The target is prephenate dehydratase from Caldicellulosiruptor: MKIAYLGPIGSYSYEAAKRFFGKEKENNLTACDTIDDVFEAVEENEAEFGVVPVENSIEGSVSTTLDYLLKSQVYIVKEIILRVEHYLCVREGIEQILTVASHPQAFSQCHDYLRKNFKQAKLIQVSSTSYAAKMCAEGEVDAAICSLFASQQNNLKVLAGPINHDNNYTRFFVITKSPNFEKGNKNKTSIIFSTYDKPGSLYKILAIFNLYDLNLTKIESRPAKTNLGEYVFFVDIEGFVDEEDVSDALKVVQRKSTFFKLLGSYSVILPDE

The starting design is a 67-residue minibinder: RRRIRVIKARAEPIDDDDPYRFEFEFEYFDEDDKGRFVWFRFNMNFPYPEDIIKIIQLVIDNILKRS

A model of the two together, with the target as the first chain:
């Protein structure tokens, strides 16, 4: 069994993969440089599973993932939600902090803390918080803003944290070509559809979920890059595909859609589970 | 202590060939003491404002039912 994920080791994608597959499968995890590579590895049977980010609560949807879900023949079999926490980390024995490395997004999310406590430190922008942790461990900078996972991976000391101000979460999907949908305690079903370019057509389809008392958790339009119509719509609902109301609603939506794709029906691993 | 974040709410022509295409973005985000995590995100472009208005109402009603 091979599991592709968006690298590097110690990234949140790596931690999401470990959360679902377990520590004993750690040697089965293969880092990819891009989300494209994760999808390709699964599509070409080089990996049985992929782990990809789909949405961050602060930064929004990951367009590459959505585009691949539309065009690829893969299915979602699990969602993992991780809490994103930023920590100020240093090497043991550090005496003075004059340089701090991290990703620009982490700096933005930690702005108030840095302005209050490290006003004169030089902020060095790098391509990932995991890379910042590596730089710190190798002595290239005095401190890094990174995750606990990256800190532990690089044997860094946590000096402070969490230092980000708002709750920050990322949704990850586990994808596969040969799905075995397994119901859990908390379930979602994800679809893509398109509809006619007419007044009322989109509302009529979405109202079906309300008719069956199904809760929507996501509605997102994306430009169709094919002849599927001008837009496709990603919808997540609470519920599992085997449930009568879910199954019945999806049959009606499929009949009324110009395009319909079931992406998956899956349980959710919550941040503190 | 429900937190609702409206990220973007505007209605404007997006291009000259489709002057009725509108963009609306709405985010609902909640976490409670029972360990329940509720995350709702709504982003939509569609050229008919009647649909957008009705869908906004449908989304608000859906959020209120979760209370």

The binder lays its third strand along target residues T217 to S221, pairing backbone to backbone. Its helix rests against the target helix running from L202 to N210, and the loop between the binder's strand and helix meets target D197 to P199. All structures here are models, so every effect on binding is a prediction rather than a measurement. Each mutant is compared with the reference, the best design up to that point.

Would F37L/L58Y be expected to raise or lower binding? Binder F37 packs against target I81 and Y169, and binder L58 against target Y203, A207 and N210. Predicted binding falls, and the model cannot place the mutant with confidence. A lost ring on the strand or extra bulk on the helix could be responsible.

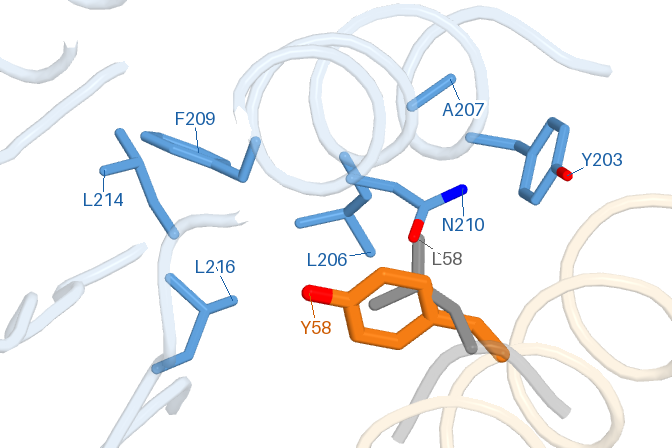
L58Y near target Y203, A207 and N210, with the old side chain in gray, the new one in orange and target residues in blue. The close-ups each come from a single predicted structure, whose polar contacts are dashed; the discussion ignores those that don't recur across predictions.

How does R3D/I55F alter recognition of the target? Binder R3 has no lasting contact, while I55 sits against target L202, Y203 and L206. Predicted recognition worsens, and no reliable pose emerges. Phenylalanine may crowd this hydrophobic patch, though the charge reversal could also matter.

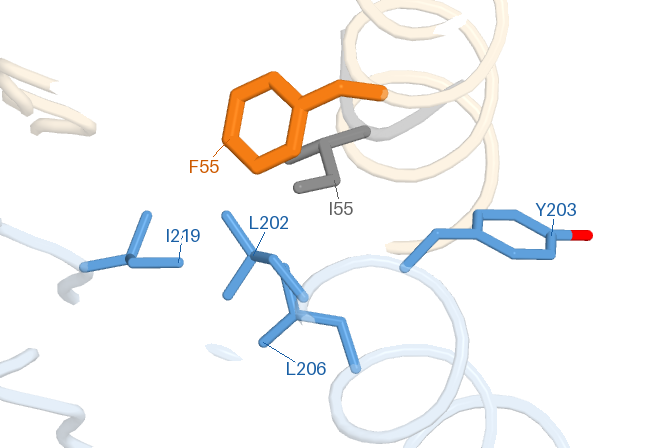
I55F beside target L202, Y203, L206 and I219.

Does R36N/Y48D improve predicted binding? Binder R36 grazes target K186, and Y48 lies along target D197, K198 and P199, hydrogen bonding to D197. No, predicted binding gets worse, and the placement is uncertain. Aspartate would remove the ring and bring a negative charge near D197, a plausible cause that cannot be separated from R36N.

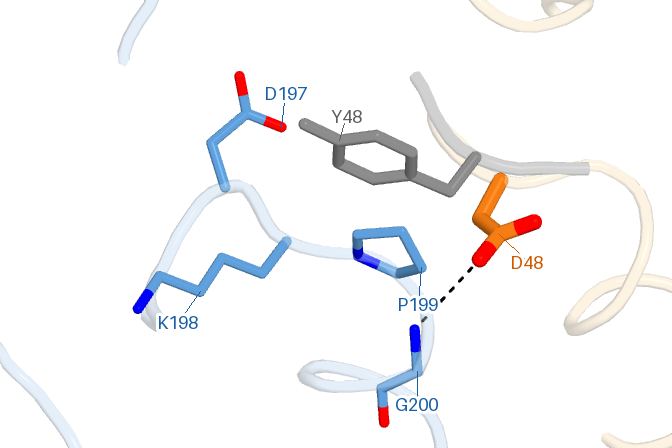
Y48D at the target loop from D197 to G200.

Is R36K/N45E expected to strengthen or weaken binding? Binder R36 only brushes the target, while N45 makes a backbone hydrogen bond to target S221 and packs against Y231. Strengthen it, the model predicts. E45 keeps both contacts and adds a hydrogen bond to Y231, perhaps thanks to its longer reach. K36 makes no steady contact, but its neighbour F37 gains contacts with target K186 and P271. Either substitution may contribute, and both go into the new reference.

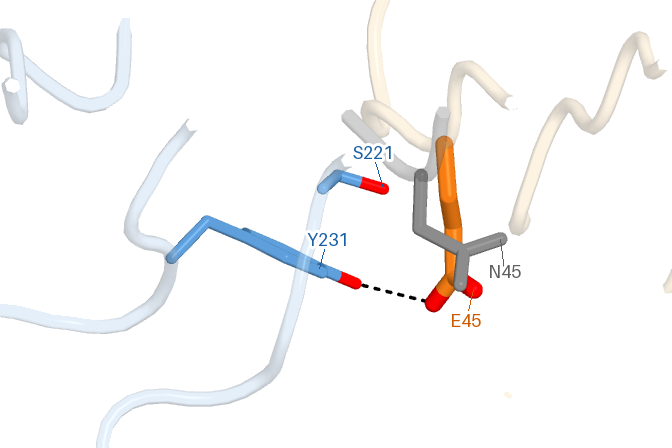
N45E with target S221 and Y231.

What does D51W/L58E do to recognition? Binder D51 hydrogen bonds to the backbone of target G200, L202 and Y203, and L58 packs on the target helix. Modelled recognition worsens sharply, with no dependable pose. Aspartate suits the exposed backbone NH groups at the start of a helix, which tryptophan cannot cap, and glutamate would put a charge on a largely nonpolar surface. Both may hurt.

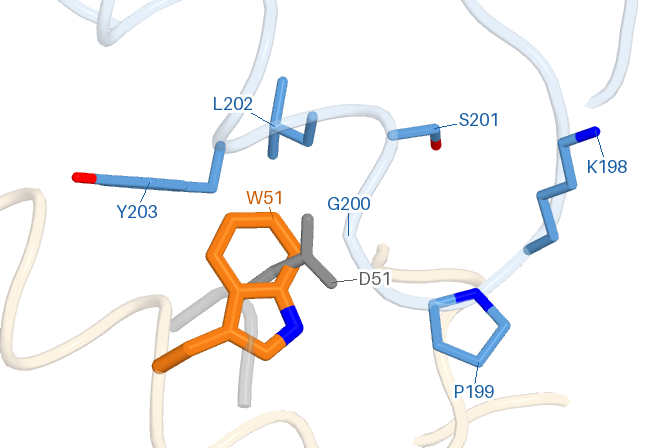
D51W, laid onto the earlier design's pose, near target K198 to Y203.

Does F40Y help the binder? Its F40 packs against target T217. No, predicted binding is far worse, and the model finds no convincing placement. The only addition is a hydroxyl, which suggests that the ring's surroundings lack room or a partner for a polar group.

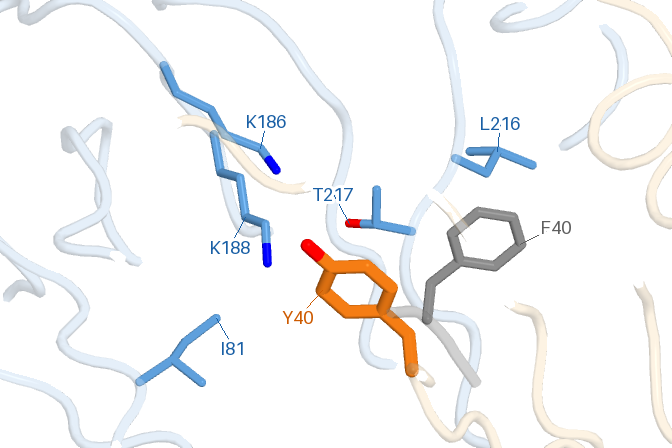
F40Y, laid onto the earlier design's pose, near target I81, L216 and T217.

Is K65R predicted to raise or lower binding? Binder K65 hydrogen bonds to target N210 and forms a salt bridge with D213. Neither; predicted binding is about the same. Arginine keeps the hydrogen bond and touches D213 without the salt bridge, so this spot seems to accept either long, positive side chain. The reference retains lysine.

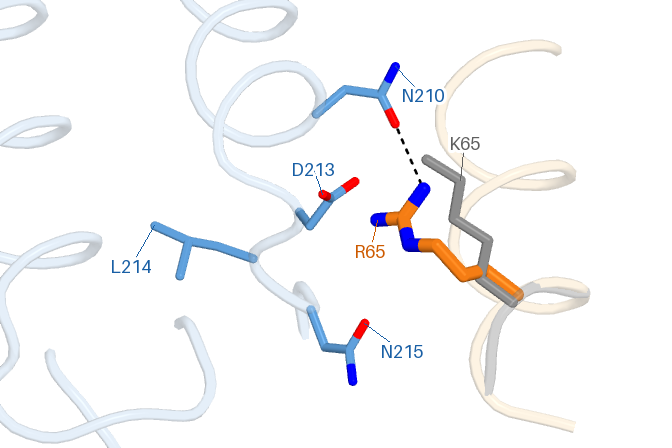
K65R near target N210 and D213.

How does R41N/N43T change recognition? Binder R41 and N43 pair with the target strand through their backbones; R41 also reaches target E55 and S57, and N43 touches E220. Predicted recognition worsens. The strand pairing survives and N41 hydrogen bonds to E55, but the S57 and E220 contacts disappear. The shorter reach at 41 may be costly, though T43 could share the blame.

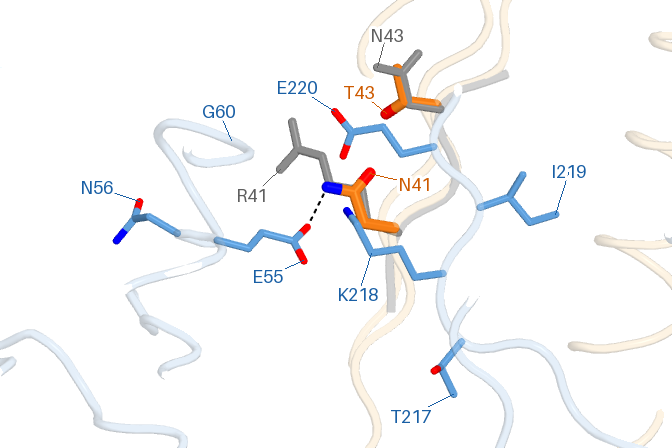
R41N/N43T among target E55 and T217 to E220.

Does P47L improve modelled binding? Binder P47, in the loop after the third strand, only skims target D197 and Y231. Yes, predicted binding improves greatly. Leucine packs against Y231, and binder R41 gains packing with target S57, although F46 loses its contact with target L202. A longer hydrophobic side chain probably covers the tyrosine better, and removing proline may let the loop settle. P47L joins the reference.

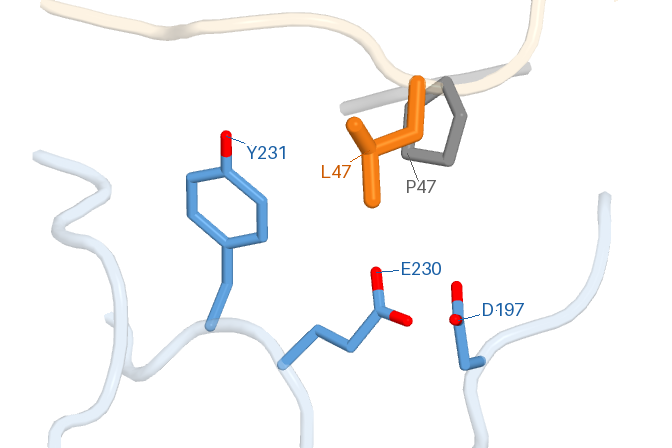
P47L near target D197, E230 and Y231.

Would P19R be expected to raise or lower binding? Binder P19 sits in a loop with no consistent target contact. The prediction is a large drop. Arginine forms salt bridges with target D197 and E230, but binder R5, F29 and E31 lose their contacts with target S57 and Y169. Proline may have held the loop in a useful shape, and exposed salt bridges may be poor compensation.

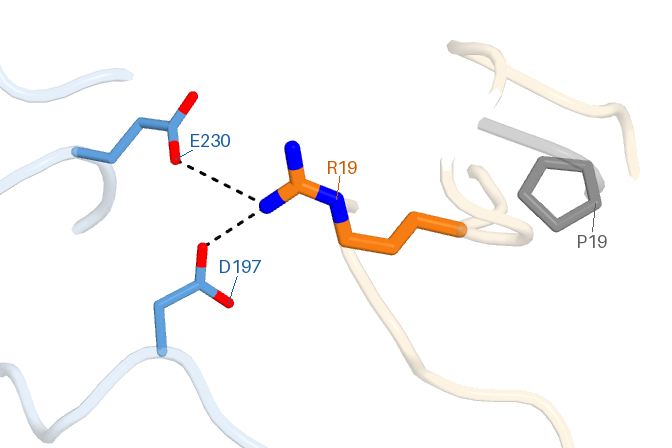
P19R with target D197 and E230, the old binder laid onto the new pose.

How does G35R affect recognition? Binder G35, early in the third strand, makes only glancing contact with target L270. Predicted recognition falls steeply, and the pose becomes uncertain. Glycine may allow a backbone shape or a close approach that arginine cannot.

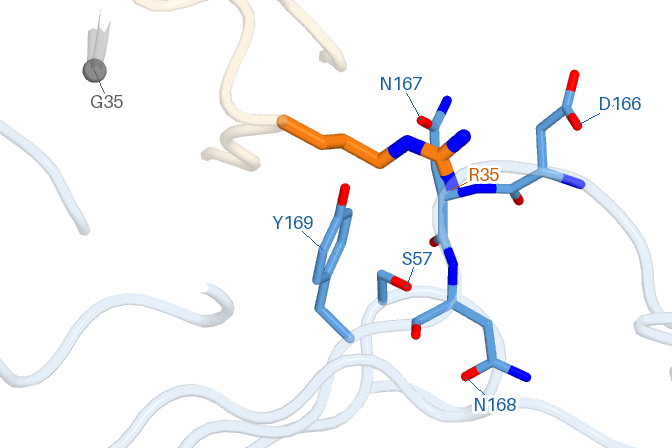
G35R, laid onto the earlier design's pose, near target S57 and D166 to Y169.

Does V59L make computed binding stronger? Binder V59, on the helix, just reaches target I219. No, binding is predicted to be much weaker. Leucine makes no firmer contact, while binder F40 loses its packing on target K218 and I219, and R41 its packing on S57. The extra bulk may disturb how the binder's helix and strand fit together.

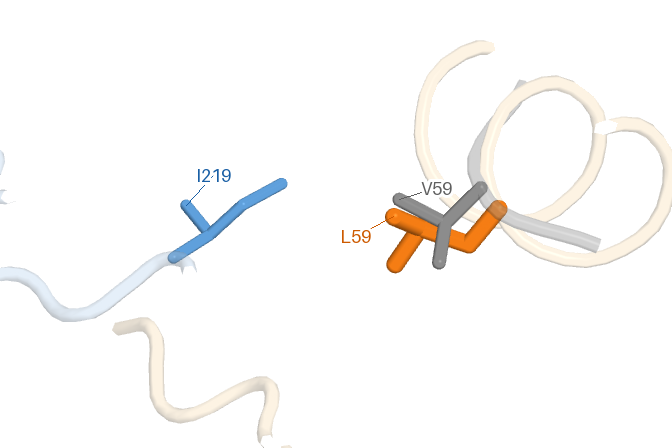
V59L beside target I219.

Is R41F expected to raise or lower binding? Besides pairing with the target strand, binder R41 forms a salt bridge with target E55 and hydrogen bonds to the S57 backbone. Lower it substantially, the model predicts. Phenylalanine preserves the pairing and packs on target E55 and G60, but makes neither polar contact. Together with the earlier asparagine mutant, this points to a need for both length and positive charge.

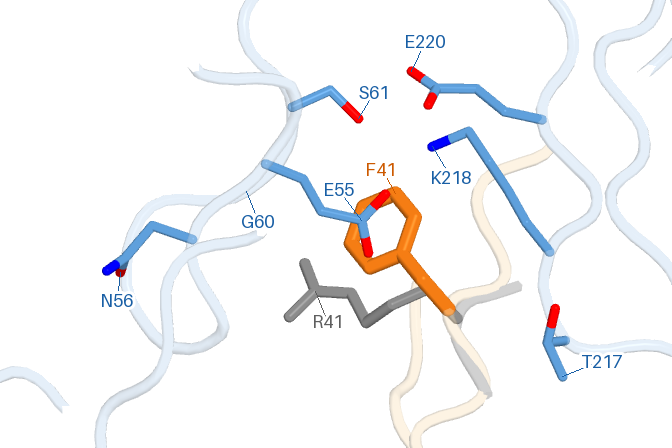
R41F near target E55, N56 and G60.

How does P19R/D51E alter recognition? Binder P19 has no regular partner on the target, and D51 now hydrogen bonds to the backbone of target G200. Computed recognition is far worse, with no trustworthy pose. P19R was already very damaging alone, so this says little about D51E.

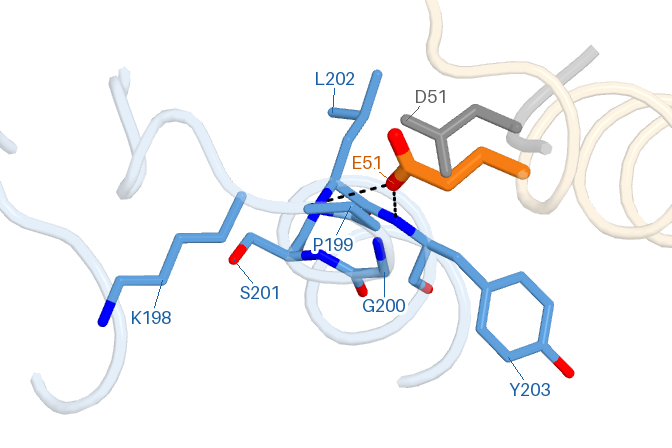
D51E near target K198 to Y203.

Does F37I improve predicted binding? Binder F37 now packs among target I81, Y169, L270 and P271. No, predicted binding drops markedly. Isoleucine keeps Y169 and P271 but loses I81 and L270, and small gains elsewhere do not make up for it. A broad ring seems necessary to span this patch, which also fits the earlier leucine mutant.

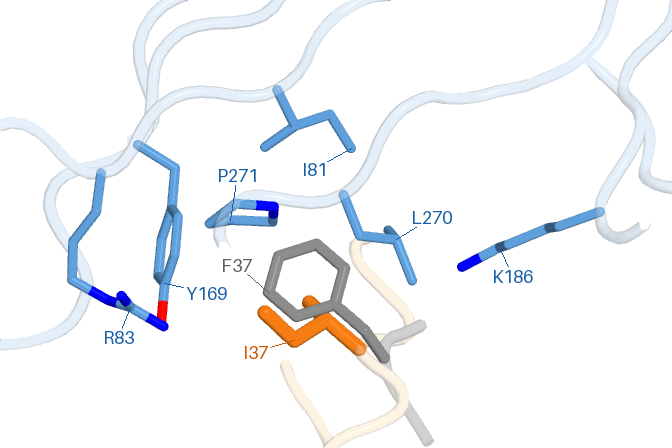
F37I among target I81, Y169, L270 and P271.

Would D51E alone be predicted to raise or lower binding? Binder D51 holds the backbone of target G200 by a hydrogen bond. Modelled binding weakens. Glutamate loses that bond and only brushes target K198 to Y203. The charge is unchanged, so the extra carbon probably puts the carboxylate out of position.

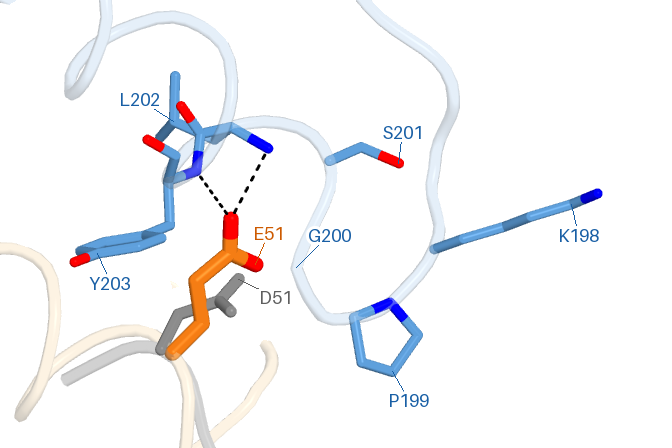
D51E on its own, with target K198 to Y203.

What does F40R do to recognition? Binder F40 lies along target L216 to I219. Predicted recognition deteriorates badly, and the model settles on no clear pose. As with tyrosine, a polar group seems unwelcome here, and nearby target lysines may also repel arginine.

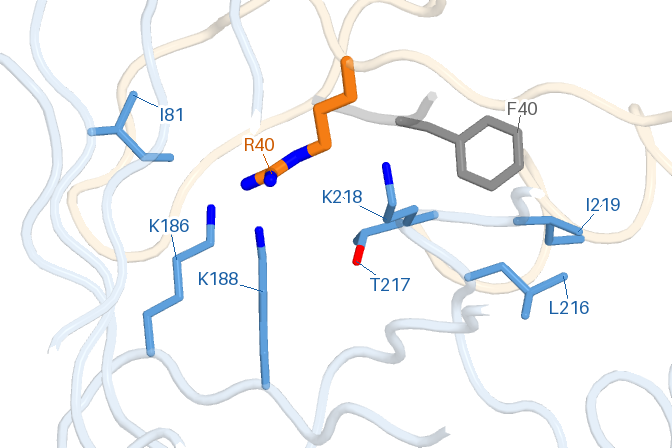
F40R, laid onto the earlier design's pose, near target K186, K188 and L216 to I219.

The best design carries R36K/N45E/P47L, has a confidently modelled interface and is predicted to bind far better than the start: RRRIRVIKARAEPIDDDDPYRFEFEFEYFDEDDKGKFVWFRFNMEFLYPEDIIKIIQLVIDNILKRS

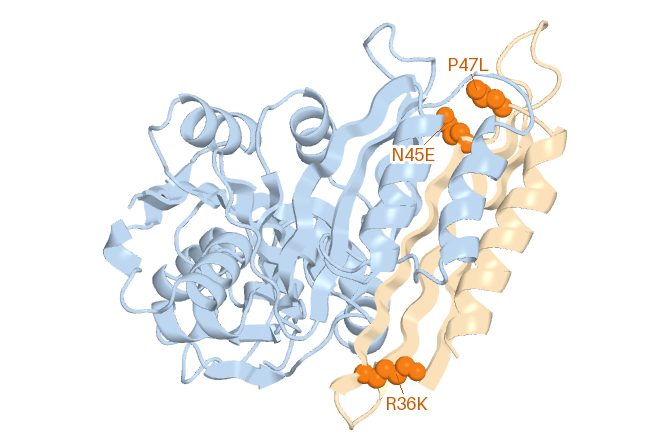
The final complex, with the target in pale blue, the binder in pale orange and side chains that differ from the start as orange spheres.

The predictions favor a binder that pairs with target T217 to S221 through positions 41, 43 and 45, and surrounds that pairing with closely fitted side chains. They favor phenylalanine at 37 and 40, a long positive arginine at 41 for target E55 and S57, and a short aspartate at 51 for the G200 backbone. Target Y231 is where the gains appear, with hydrophobic leucine at 47 and, less certainly, glutamate at 45. Position 65 takes lysine or arginine.

Binder W39 packs broadly around target E55 and Y169, but was never varied. Y48 on the target loop and the aliphatic I55 and L58 on the target helix also look worth keeping, though they were changed only in pairs. The models argue against polar groups at 40, a smaller side chain at 37, extra bulk at 35 or 59, and trading P19 for arginine, even when that adds salt bridges.